# Notebook: an antibody Fv against a bacterial ferredoxin

Target, ferredoxin from Bacteria: MTASKSLSRRTKPVIQALPDPCQSCLQQAEICREQARDAVRLKRFRAAFGLFTTASSLCRHVFSGKEADEPTRLRATECLRQIDIEMATYAELARTLERH

Starting design, heavy then light variable domain: VH: QVQLVESGGGVVQPGRSLRLSCAASGFTFSKHGMHWVRQAPGKGLEWVAVIWYFGDLTYYTDSVKGRFTISRDNSKNTLYLQMNTLRAEDTAVYYCARQGGDFTGGYGPGMDVWGKGTTVTVSS VL: DIQMTQSPSSLSASVGDRVTITCRASQSIYNQLNWYQQKPGKAPKLLIYAADNLQSGVPSRFSGSGSGTDFTLTISSLQPEDFATYYCQQMLMLPYTFGGGTKVEIK

This is the structural model for those sequences.
Amino acid sequence: MTASKSLSRRTKPVIQALPDPCQSCLQQAEICREQARDAVRLKRFRAAFGLFTTASSLCRHVFSGKEADEPTRLRATECLRQIDIEMATYAELARTLERH
Amino acid sequence: QVQLVESGGGVVQPGRSLRLSCAASGFTFSKHGMHWVRQAPGKGLEWVAVIWYFGDLTYYTDSVKGRFTISRDNSKNTLYLQMNTLRAEDTAVYYCARQGGDFTGGYGPGMDVWGKGTTVTVSS
Amino acid sequence: DIQMTQSPSSLSASVGDRVTITCRASQSIYNQLNWYQQKPGKAPKLLIYAADNLQSGVPSRFSGSGSGTDFTLTISSLQPEDFATYYCQQMLMLPYTFGGGTKVEIK
Repeated sequence: MTASKSLSRRTKPVIQALPDPCQSCLQQAEICREQARDAVRLKRFRAAFGLFTTASSLCRHVFSGKEADEPTRLRATECLRQIDIEMATYAELARTLERH
Repeated sequence: QVQLVESGGGVVQPGRSLRLSCAASGFTFSKHGMHWVRQAPGKGLEWVAVIWYFGDLTYYTDSVKGRFTISRDNSKNTLYLQMNTLRAEDTAVYYCARQGGDFTGGYGPGMDVWGKGTTVTVSS
Repeated sequence: DIQMTQSPSSLSASVGDRVTITCRASQSIYNQLNWYQQKPGKAPKLLIYAADNLQSGVPSRFSGSGSGTDFTLTISSLQPEDFATYYCQQMLMLPYTFGGGTKVEIK
């Protein structure tokens, strides 16, 4: 049994800063991406396309906004690139499933 | 230099079909999502459809779903709109528009290049 | 679908006036709002993207502001060539709906 921790240094923050709008927007983009992946699993490819493009728009919000610092813009750019890869994979899958 | 030119409009009876073309030049067509937007006489702009840059992913406004098909041929730098089962309310000027930026899909800095439009009139 | 409501539907103004056009989304669209100008018989032209980013080649008298649901296009000093119809468009989620337009006429 490991020694129990003394808690005097594990205080909860009295006030926790709210997520800034840019980070909140990127979190919403990740939610949309997961919803898009769920739609792909159900073979709802048009719905998935809509959700991936919404995720892209949320990342574009951060990229094109005036409030984001450079690390955050880079994160948004990487998110856009990853969505592009996911959409390319999904397009290949949809094409394969409709092949006759 | 960058240019989009629509063609294929005309006067047709309800229930008939038309195929619109949009010829692109002066940019790398295969890197851009493409849109169709229409404008009925005396009315505002109505977004119609989008196609992703390699042609497999599409989306349509509800009023044209099942009747219109957006497509592209990247080897010919051409966007198409196949309009079947035309109705009087489809009467409009049809514009093709480029999604800005070099990113994929239907995102980017707005619709930054527009064609001149081609007129479709559906009447008896 | 996200509905876009523009106001006013038309306005009359004189050269030199400050003109303000508003656009309201039926739900938050973050900053994913574009503004277009259209002159009679011509195709629309992109002015502003992502709420407040001026498109290349567009005069600095045009500016955009807002986020969420409420957006504004401002022309700081109206010029003769600015008499046109202006449209907002959301590009957060498909379908990418336009507002109804605002016609700016010479007084």

Every structure here is a model and every verdict on binding is computed from the modelled interface; nothing has been measured. The prefixes H: and L: mark the binder's heavy and light chains, residues without a prefix belong to the target, and numbering runs sequentially along each chain.

## CDR-H2 over Phe49 and CDR-L1 at His61

Round 1 makes two substitutions in the starting design, H:L57I in CDR-H2 and L:N31D in CDR-L1. The pair is a much poorer predicted binder, so the starting design remains the running best. H:Leu57 sits in a greasy patch formed by Phe49, Met87, Tyr90 and Ala91. L:Asn31 is the polar counterpart on the other side: its backbone hydrogen-bonds to His61, its side chain hydrogen-bonds to both the backbone and the side chain of His61, and it also rests against that residue. For the variant, the model gives no trustworthy placement of either new residue. Aspartate is about the size of asparagine but swaps a neutral amide for a negative charge, which may disturb the His61 contacts. Isoleucine stays greasy but branches differently. The round cannot say which change does the harm.

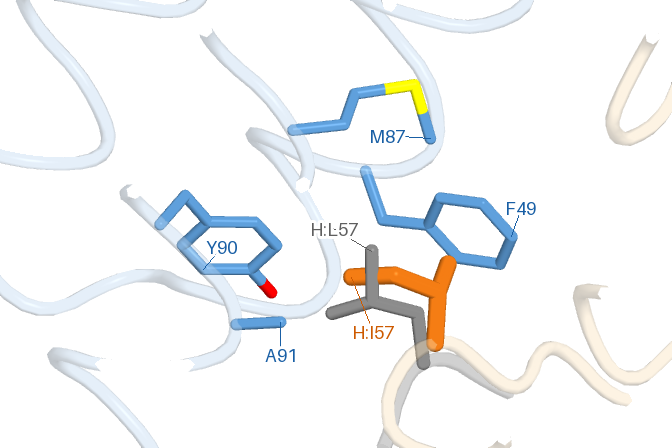
Close-up of H:L57I, laid onto the earlier design's pose, with target residues Phe49, Met87, Tyr90 and Ala91; the old side chain is gray, the new one orange and the target blue. The close-ups each come from a single predicted structure, whose polar contacts are dashed; the text follows the consensus of the predictions, so the two can differ.

Round 2 returns to the starting design and tests L:N31Q alone. Predicted binding is much weaker, and the substitution is dropped. The residue being replaced is the same asparagine, with its cluster of hydrogen bonds to His61. Glutamine keeps the amide and adds length, yet the model no longer settles on a dependable arrangement. Since this is a single change, the loss belongs to it. A likely reading is that the amide alone is not enough here, and that the shorter side chain fits His61 better.

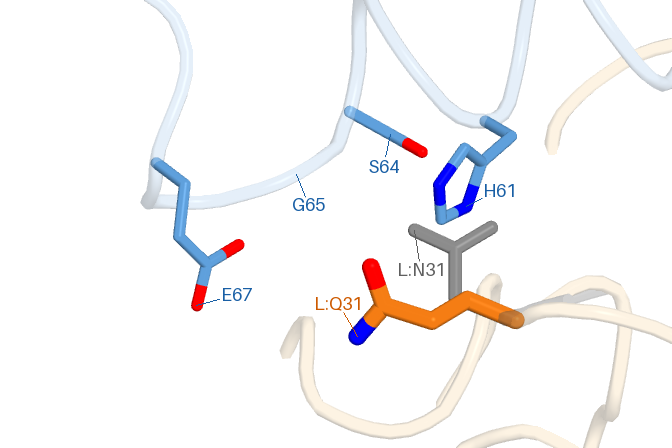
Close-up of L:N31Q, laid onto the earlier design's pose, with target residues His61, Ser64, Gly65 and Glu67.

## The CDR-H3 glycine and its neighbors

Round 3 combines H:G108W in CDR-H3 with L:Q32H in CDR-L1. The result is a much poorer predicted binder, and the running best stands. H:Gly108 has no lasting contact with the target, while L:Gln32 lies against Ser57 and His61. Tryptophan puts a very large aromatic side chain where there was none; histidine replaces a flexible amide with a ring. Neither new residue is placed reliably in the model. The bulk of the tryptophan may be hard to accommodate, but with both changes made together the blame cannot be assigned.

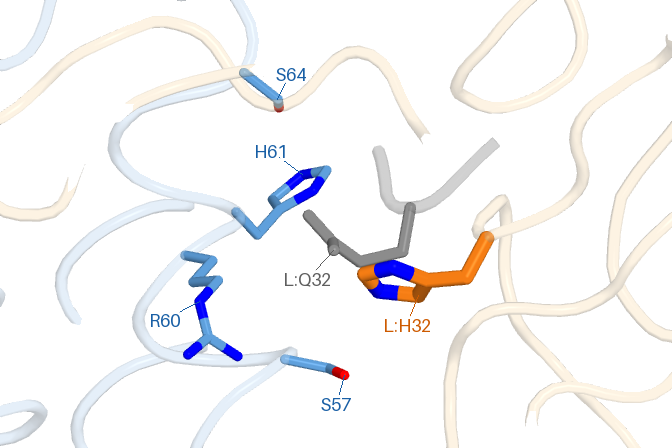
Close-up of L:Q32H with target residues Ser57, Arg60, His61 and Ser64.

Round 4 tries H:G108M by itself. Again predicted binding is much weaker than for the running best, which is kept. The glycine makes no steady contact, so no direct interaction is being given up, and the methionine gains none that the model can support with confidence. The contacts therefore don't explain the drop. One possibility is that the loop depends on glycine's lack of a side chain, for flexibility or for space.

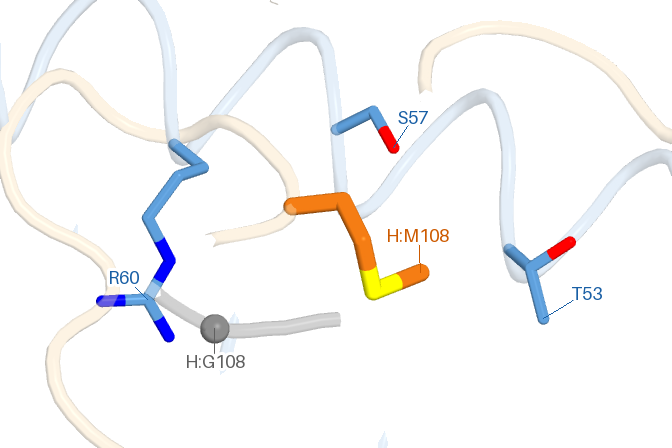
Close-up of H:G108M, laid onto the earlier design's pose, with target residues Thr53, Ser57 and Arg60.

Round 5 moves to the far end of CDR-H2 with H:Y59L. This too is a much poorer predicted binder and is not carried forward. H:Tyr59 lies against Phe49, one aromatic ring beside another. Leucine remains hydrophobic but is smaller and has no ring, and the modelled complex loses its definition. Because nothing else changes, the tyrosine itself appears to matter, probably for the broad aromatic surface it offers Phe49.

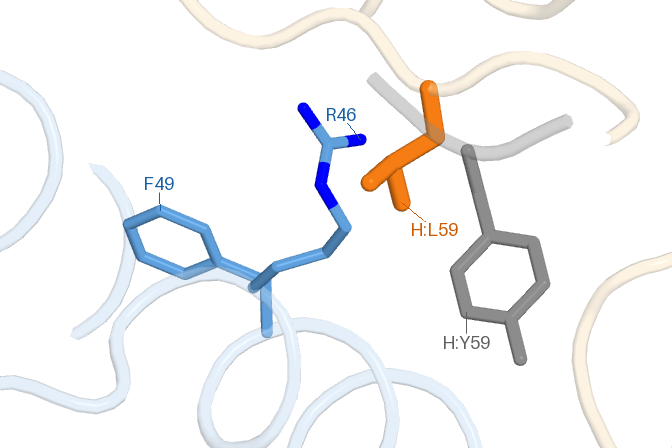
Close-up of H:Y59L with target residues Arg46 and Phe49.

## CDR-L3 at Thr53, CDR-H3 and the light-chain polar contacts

Round 6 substitutes L:L94Q in CDR-L3. Predicted binding falls a long way, leaving the starting design in place. L:Leu94 packs against Thr53, a modest contact on the helical surface. Glutamine is similar in length but polar, and no reliable contact can be read for it. The likely cost is burying an amide where a greasy side chain had been comfortable. This single change suggests that even a small hydrophobic contact at the edge can count.

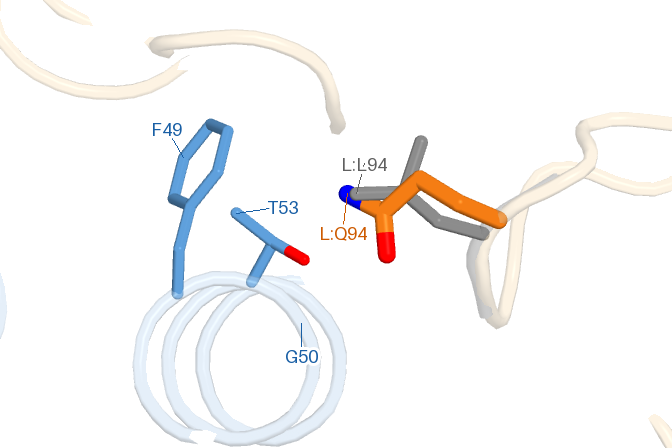
Close-up of L:L94Q, laid onto the earlier design's pose, with target residues Phe49, Gly50 and Thr53.

Round 7 changes two adjacent CDR-H3 residues, H:Y107F/G108T. The double variant is a much poorer predicted binder, so neither substitution is kept. In the running best, neither H:Tyr107 nor H:Gly108 holds a steady contact with the target. The first change removes a hydroxyl; the second adds a small, branched polar side chain to the glycine. The contacts give no direct explanation for the loss, and the two effects cannot be separated. An altered loop shape is possible, but remains a guess.

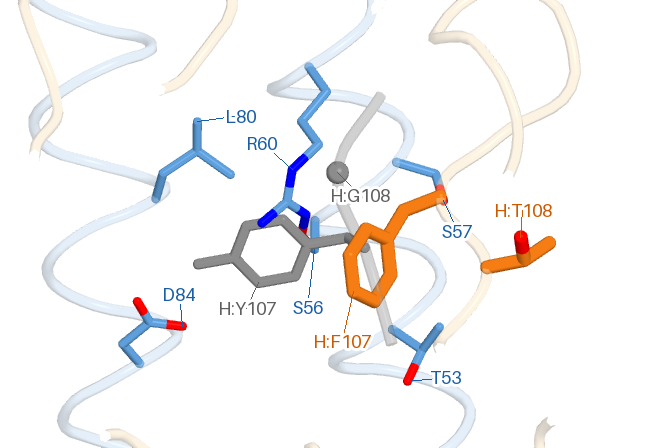
Close-up of H:Y107F/G108T with target residues Thr53, Ser56, Ser57, Arg60, Leu80 and Asp84.

Round 8 pairs L:N31P in CDR-L1 with L:A50I in CDR-L2. Predicted binding is much weaker, and the running best is unchanged. Proline has no side-chain amide with which to replace asparagine's hydrogen bonds to His61, and its ring restricts the backbone. L:Ala50 only grazes Ser64, so isoleucine adds bulk at a marginal contact. The model finds no credible position for either residue. Losing the asparagine is a plausible cause, though the larger residue at 50 may contribute.

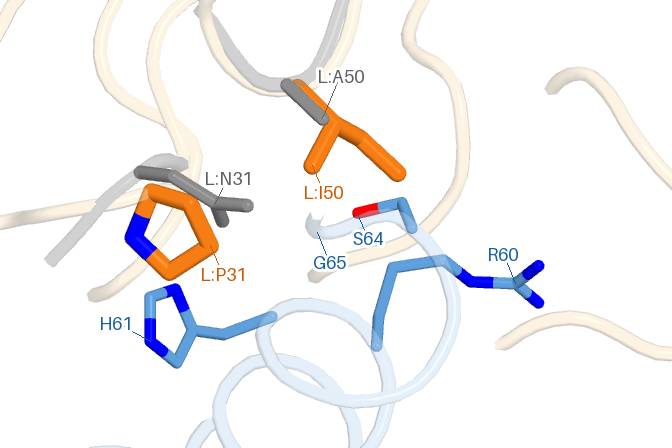
Close-up of L:N31P/A50I, laid onto the earlier design's pose, with target residues Arg60, His61, Ser64 and Gly65.

Round 9 tests L:Q32Y on its own. It is a much poorer predicted binder and is set aside. L:Gln32 normally lies against Ser57 and His61, a largely polar spot. Tyrosine is bulkier and trades the amide for an aromatic ring with a hydroxyl. Its placement is too uncertain to read any new contacts. Here the loss does follow from position 32 alone, and the added size is a reasonable suspect.

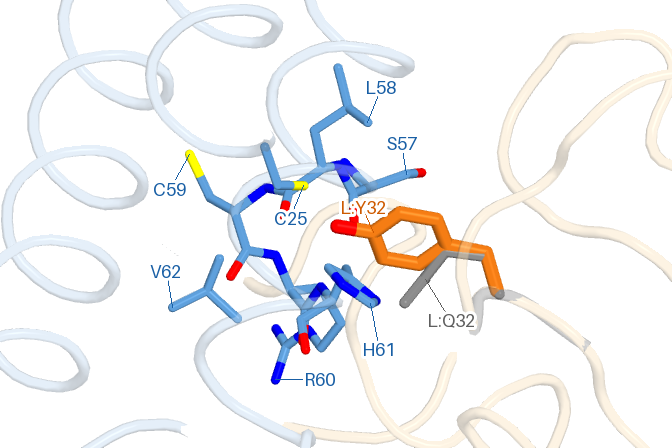
Close-up of L:Q32Y, laid onto the earlier design's pose, with target residues Cys25, Ser57, Leu58, Cys59, Arg60, His61 and Val62.

Round 10 joins H:G108D with L:N31Y. Once more predicted binding is much weaker, and the starting design is still the one to beat. The aspartate gives the non-contacting CDR-H3 glycine a charged side chain. The tyrosine replaces the compact asparagine at His61 with a large ring and no amide. Neither is confidently positioned. Loss of the asparagine's hydrogen bonds would fit the result, but the CDR-H3 change came along with it, so this remains an inference about the pair.

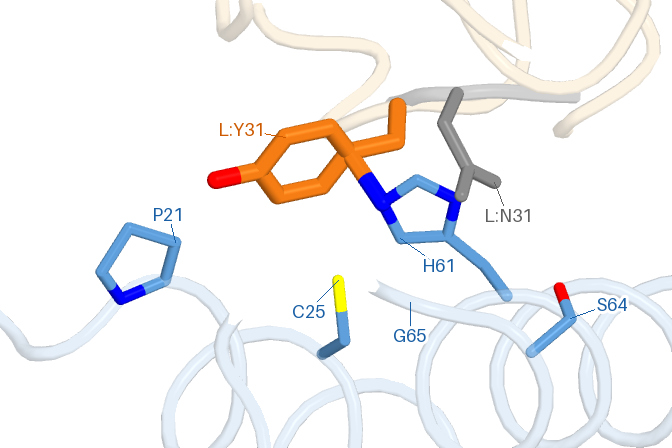
Close-up of L:N31Y with target residues Pro21, Cys25, His61, Ser64 and Gly65.

## Light-chain position 92 and the surrounding loops

Round 11 makes one substitution in CDR-L3, L:L92F. The variant is a better predicted binder and becomes the running best. L:Leu92 packs on Thr54 and Leu58, while its backbone hydrogen-bonds to Ser57. Phenylalanine keeps all of this and adds packing on Ser57. Its larger, flat hydrophobic surface probably covers this stretch of helix more fully. Contacts also appear elsewhere: H:Phe103 now packs on Phe63, H:Thr104 on Leu80 and H:Tyr107 on Phe49. These accompany the substitution in the model, but how much each adds is unclear.

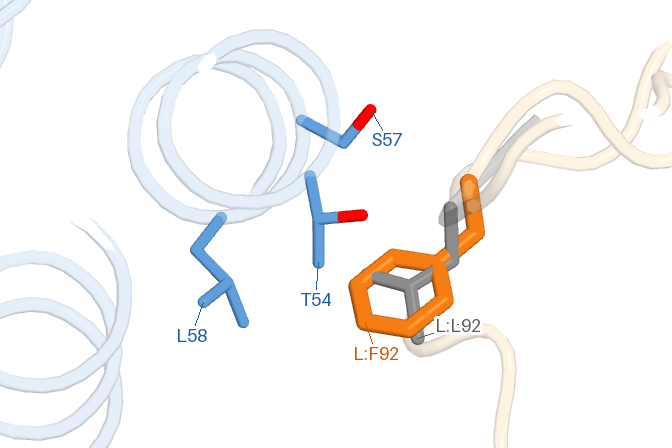
Close-up of L:L92F with target residues Thr54, Ser57 and Leu58.

Round 12 starts from the L:Phe92 design and adds H:L57I/G105Y/G110Y. The triple variant is a much poorer predicted binder, and none of it is retained. H:Leu57 still packs on Phe49, Met87 and Ala91. H:Gly105 only skims Asp84, and H:Gly110 has no steady contact. The substitutions reshape one greasy contact and add two large aromatic side chains to CDR-H3, after which the model offers no dependable pose. Crowding in the loop is one possible reason, but the combination does not show which substitution is responsible.

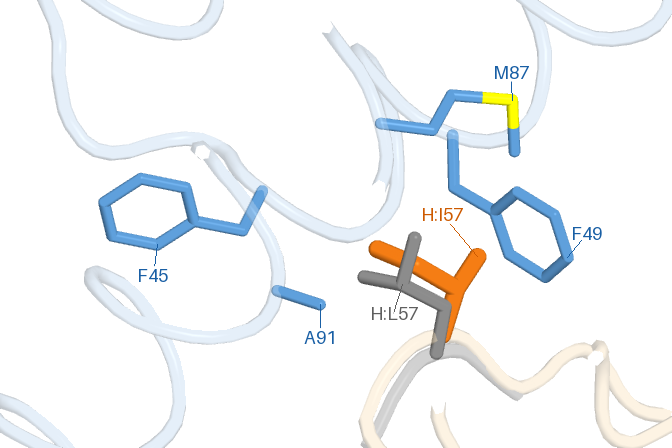
Close-up of H:L57I, laid onto the earlier design's pose, with target residues Phe45, Phe49, Met87 and Ala91.

Round 13 spreads three substitutions over three loops: H:Y59F/F103Y with L:Y30I. Predicted binding is much weaker, and the running best holds. H:Tyr59 packs on Phe49, H:Phe103 on Phe63 and Leu80, and L:Tyr30 on Cys25, Leu58 and His61. The first change removes a hydroxyl, the second adds one beside a greasy pair, and the third replaces an aromatic ring with a smaller aliphatic side chain. Any of these could hurt, and no variant here isolates one. The new contacts are too uncertain to help.

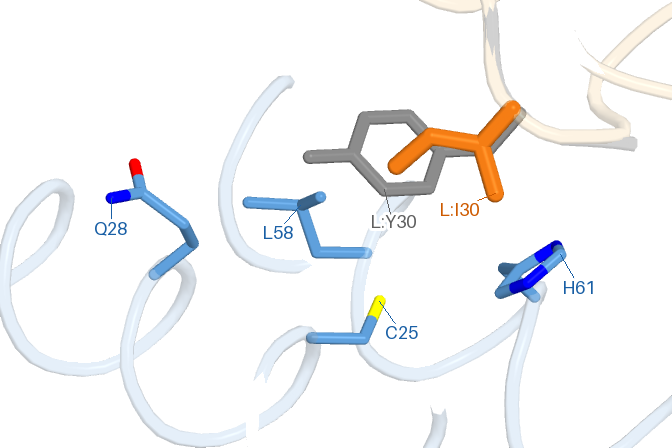
Close-up of L:Y30I, laid onto the earlier design's pose, with target residues Cys25, Gln28, Leu58 and His61.

Round 14 goes back to light position 92 with L:F92W. This is a much poorer predicted binder than the running best, so phenylalanine stays. L:Phe92 packs on Thr54, Ser57 and Leu58 and keeps its backbone hydrogen bond to Ser57. Tryptophan is also aromatic, but larger, and the model cannot place it convincingly. The simplest inference is one of size: the site gains from a ring as large as phenylalanine's but may lack room for a bigger one.

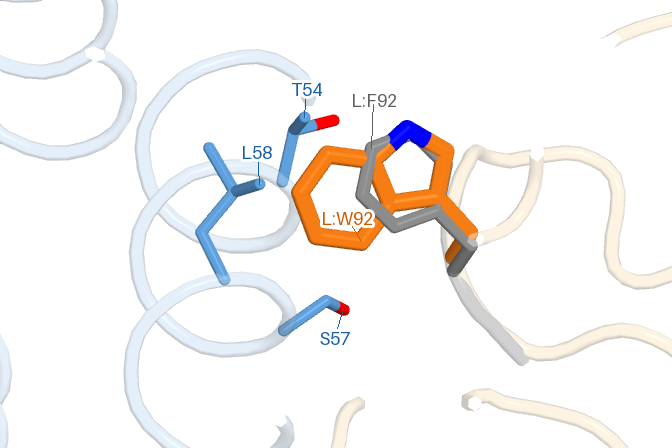
Close-up of L:F92W, laid onto the earlier design's pose, with target residues Thr54, Ser57 and Leu58.

Round 15 removes a single hydroxyl in CDR-H2 with H:Y53F. Predicted binding is much weaker, and the tyrosine is kept. In the starting design H:Tyr53 hydrogen-bonds to Asp84; in the current running best it makes only slight contact with that residue. Phenylalanine retains the ring but cannot offer a polar group to the acid. That may explain part of the loss, although so light a contact does not obviously account for its size.

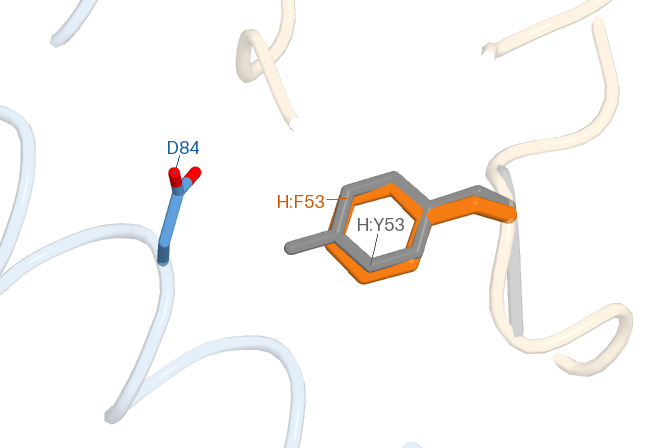
Close-up of H:Y53F, laid onto the earlier design's pose, with target residue Asp84.

Round 16 puts a charge at light position 92 with L:F92D. The variant is a much poorer predicted binder and is rejected. The phenylalanine's packing on Thr54, Ser57 and Leu58 cannot be matched by a short, negatively charged side chain, and no reliable contact is modelled for the aspartate. The probable problem is plain: a charge is poorly suited to a spot beside Leu58 that has been filled by a hydrophobic ring.

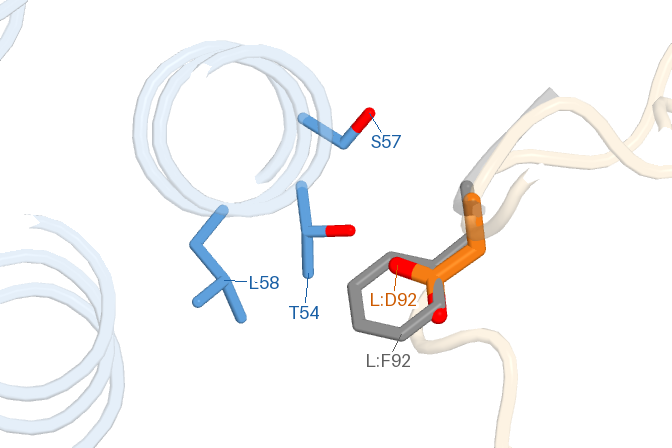
Close-up of L:F92D, laid onto the earlier design's pose, with target residues Thr54, Ser57 and Leu58.

## CDR-H2 on the Phe49 and Ala91 surface, and CDR-H3

Round 17 tests H:D56F/L57F/P109K together on the L:Phe92 design. The triple variant is a better predicted binder, and all three substitutions are carried forward. H:Asp56 had packed on Arg95 and formed a salt bridge with it. H:Phe56 gives that up and packs instead on Phe45, Ala91 and Ala94. H:Phe57 keeps the leucine's contacts with Phe49 and Met87 but loses the one with Ala91. H:Lys109, like the proline before it, has no steady contact. H:Tyr107 also loses its packing on Phe49 and Met87. The added hydrophobic surface probably outweighs these losses, but the gain belongs to the set, not to any one member.

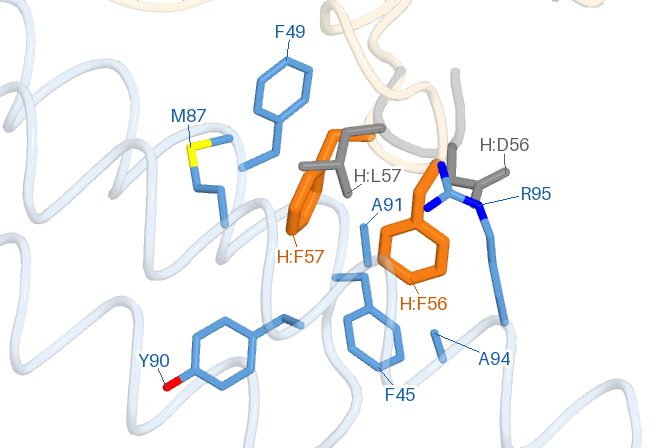
Close-up of H:D56F/L57F with target residues Phe45, Phe49, Met87, Tyr90, Ala91, Ala94 and Arg95.

Round 18 builds on that design with H:G105Y/M111F in CDR-H3. Predicted binding is stronger again, and the pair joins the running best. H:Gly105 had no steady contact; H:Tyr105 packs on Phe63, plausibly a favorable meeting of two aromatic rings. H:Phe111, like the methionine it replaces, does not touch the target steadily. Nearby, H:Phe103 gains packing on Asp84, and the backbone of H:Gly106 gains a hydrogen bond to Arg60. In exchange, the side chain of L:Asn31 loses its hydrogen bond to the backbone of His61. The new tyrosine has the clearer link to the target, but the two substitutions are not tested apart.

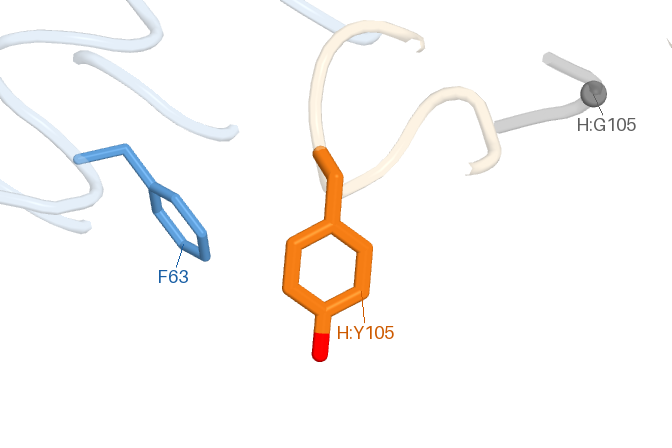
Close-up of H:G105Y, with the old binder laid onto the new pose, and target residue Phe63.

The design from round 18 is the overall best, and a far better predicted binder than the starting design.

Final design, heavy then light variable domain: VH: QVQLVESGGGVVQPGRSLRLSCAASGFTFSKHGMHWVRQAPGKGLEWVAVIWYFGFFTYYTDSVKGRFTISRDNSKNTLYLQMNTLRAEDTAVYYCARQGGDFTYGYGKGFDVWGKGTTVTVSS VL: DIQMTQSPSSLSASVGDRVTITCRASQSIYNQLNWYQQKPGKAPKLLIYAADNLQSGVPSRFSGSGSGTDFTLTISSLQPEDFATYYCQQMFMLPYTFGGGTKVEIK

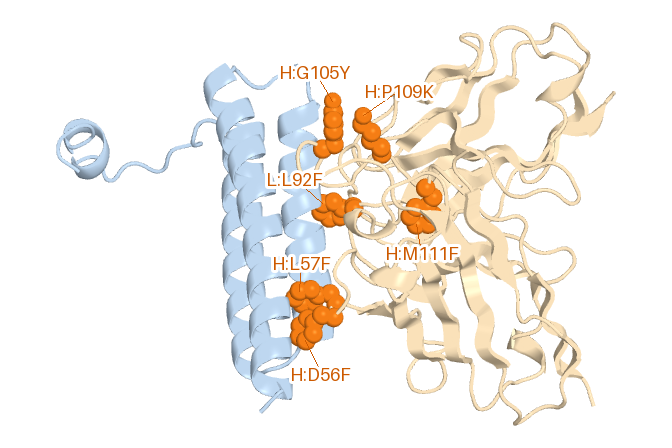
The whole final complex, with the target pale blue, the binder pale orange and the side chains that differ from the start shown as orange spheres.

## What this target wants from a binder

The predictions favor a broad hydrophobic face on CDR-H2, set against the helical surface around Phe45, Phe49, Met87, Ala91 and Ala94. Phenylalanines at heavy 56 and 57 serve this in the final model, though they were tested only together and alongside H:P109K. Isoleucine at 57 appears only in losing combinations. Tyrosine is favored at heavy 59, where leucine alone does badly, and at heavy 53, where its hydroxyl faces Asp84.

On the light chain, position 92 is the best-tested site. It favors phenylalanine over leucine, tryptophan or aspartate, which points to a mid-sized hydrophobic ring against Thr54, Ser57 and Leu58. A greasy leucine is preferred to glutamine at light 94, near Thr53.

At His61, the predictions favor keeping asparagine at light 31: the longer glutamine fails alone, and aspartate, proline and tyrosine fail in company. Glutamine at light 32 is also worth keeping, since tyrosine alone is much poorer.

In CDR-H3, glycine at 108 is the cautious choice. Methionine fails there alone, and tryptophan, threonine and aspartate fail in combinations, even though the glycine makes no steady contact. Tyrosine at 105 can reach Phe63, but it appears in one losing set and one winning set, so its value may depend on its surroundings. The main things to avoid are polar or charged replacements in the greasy contacts, oversized side chains at light 92, and disruption of the compact polar contact at His61.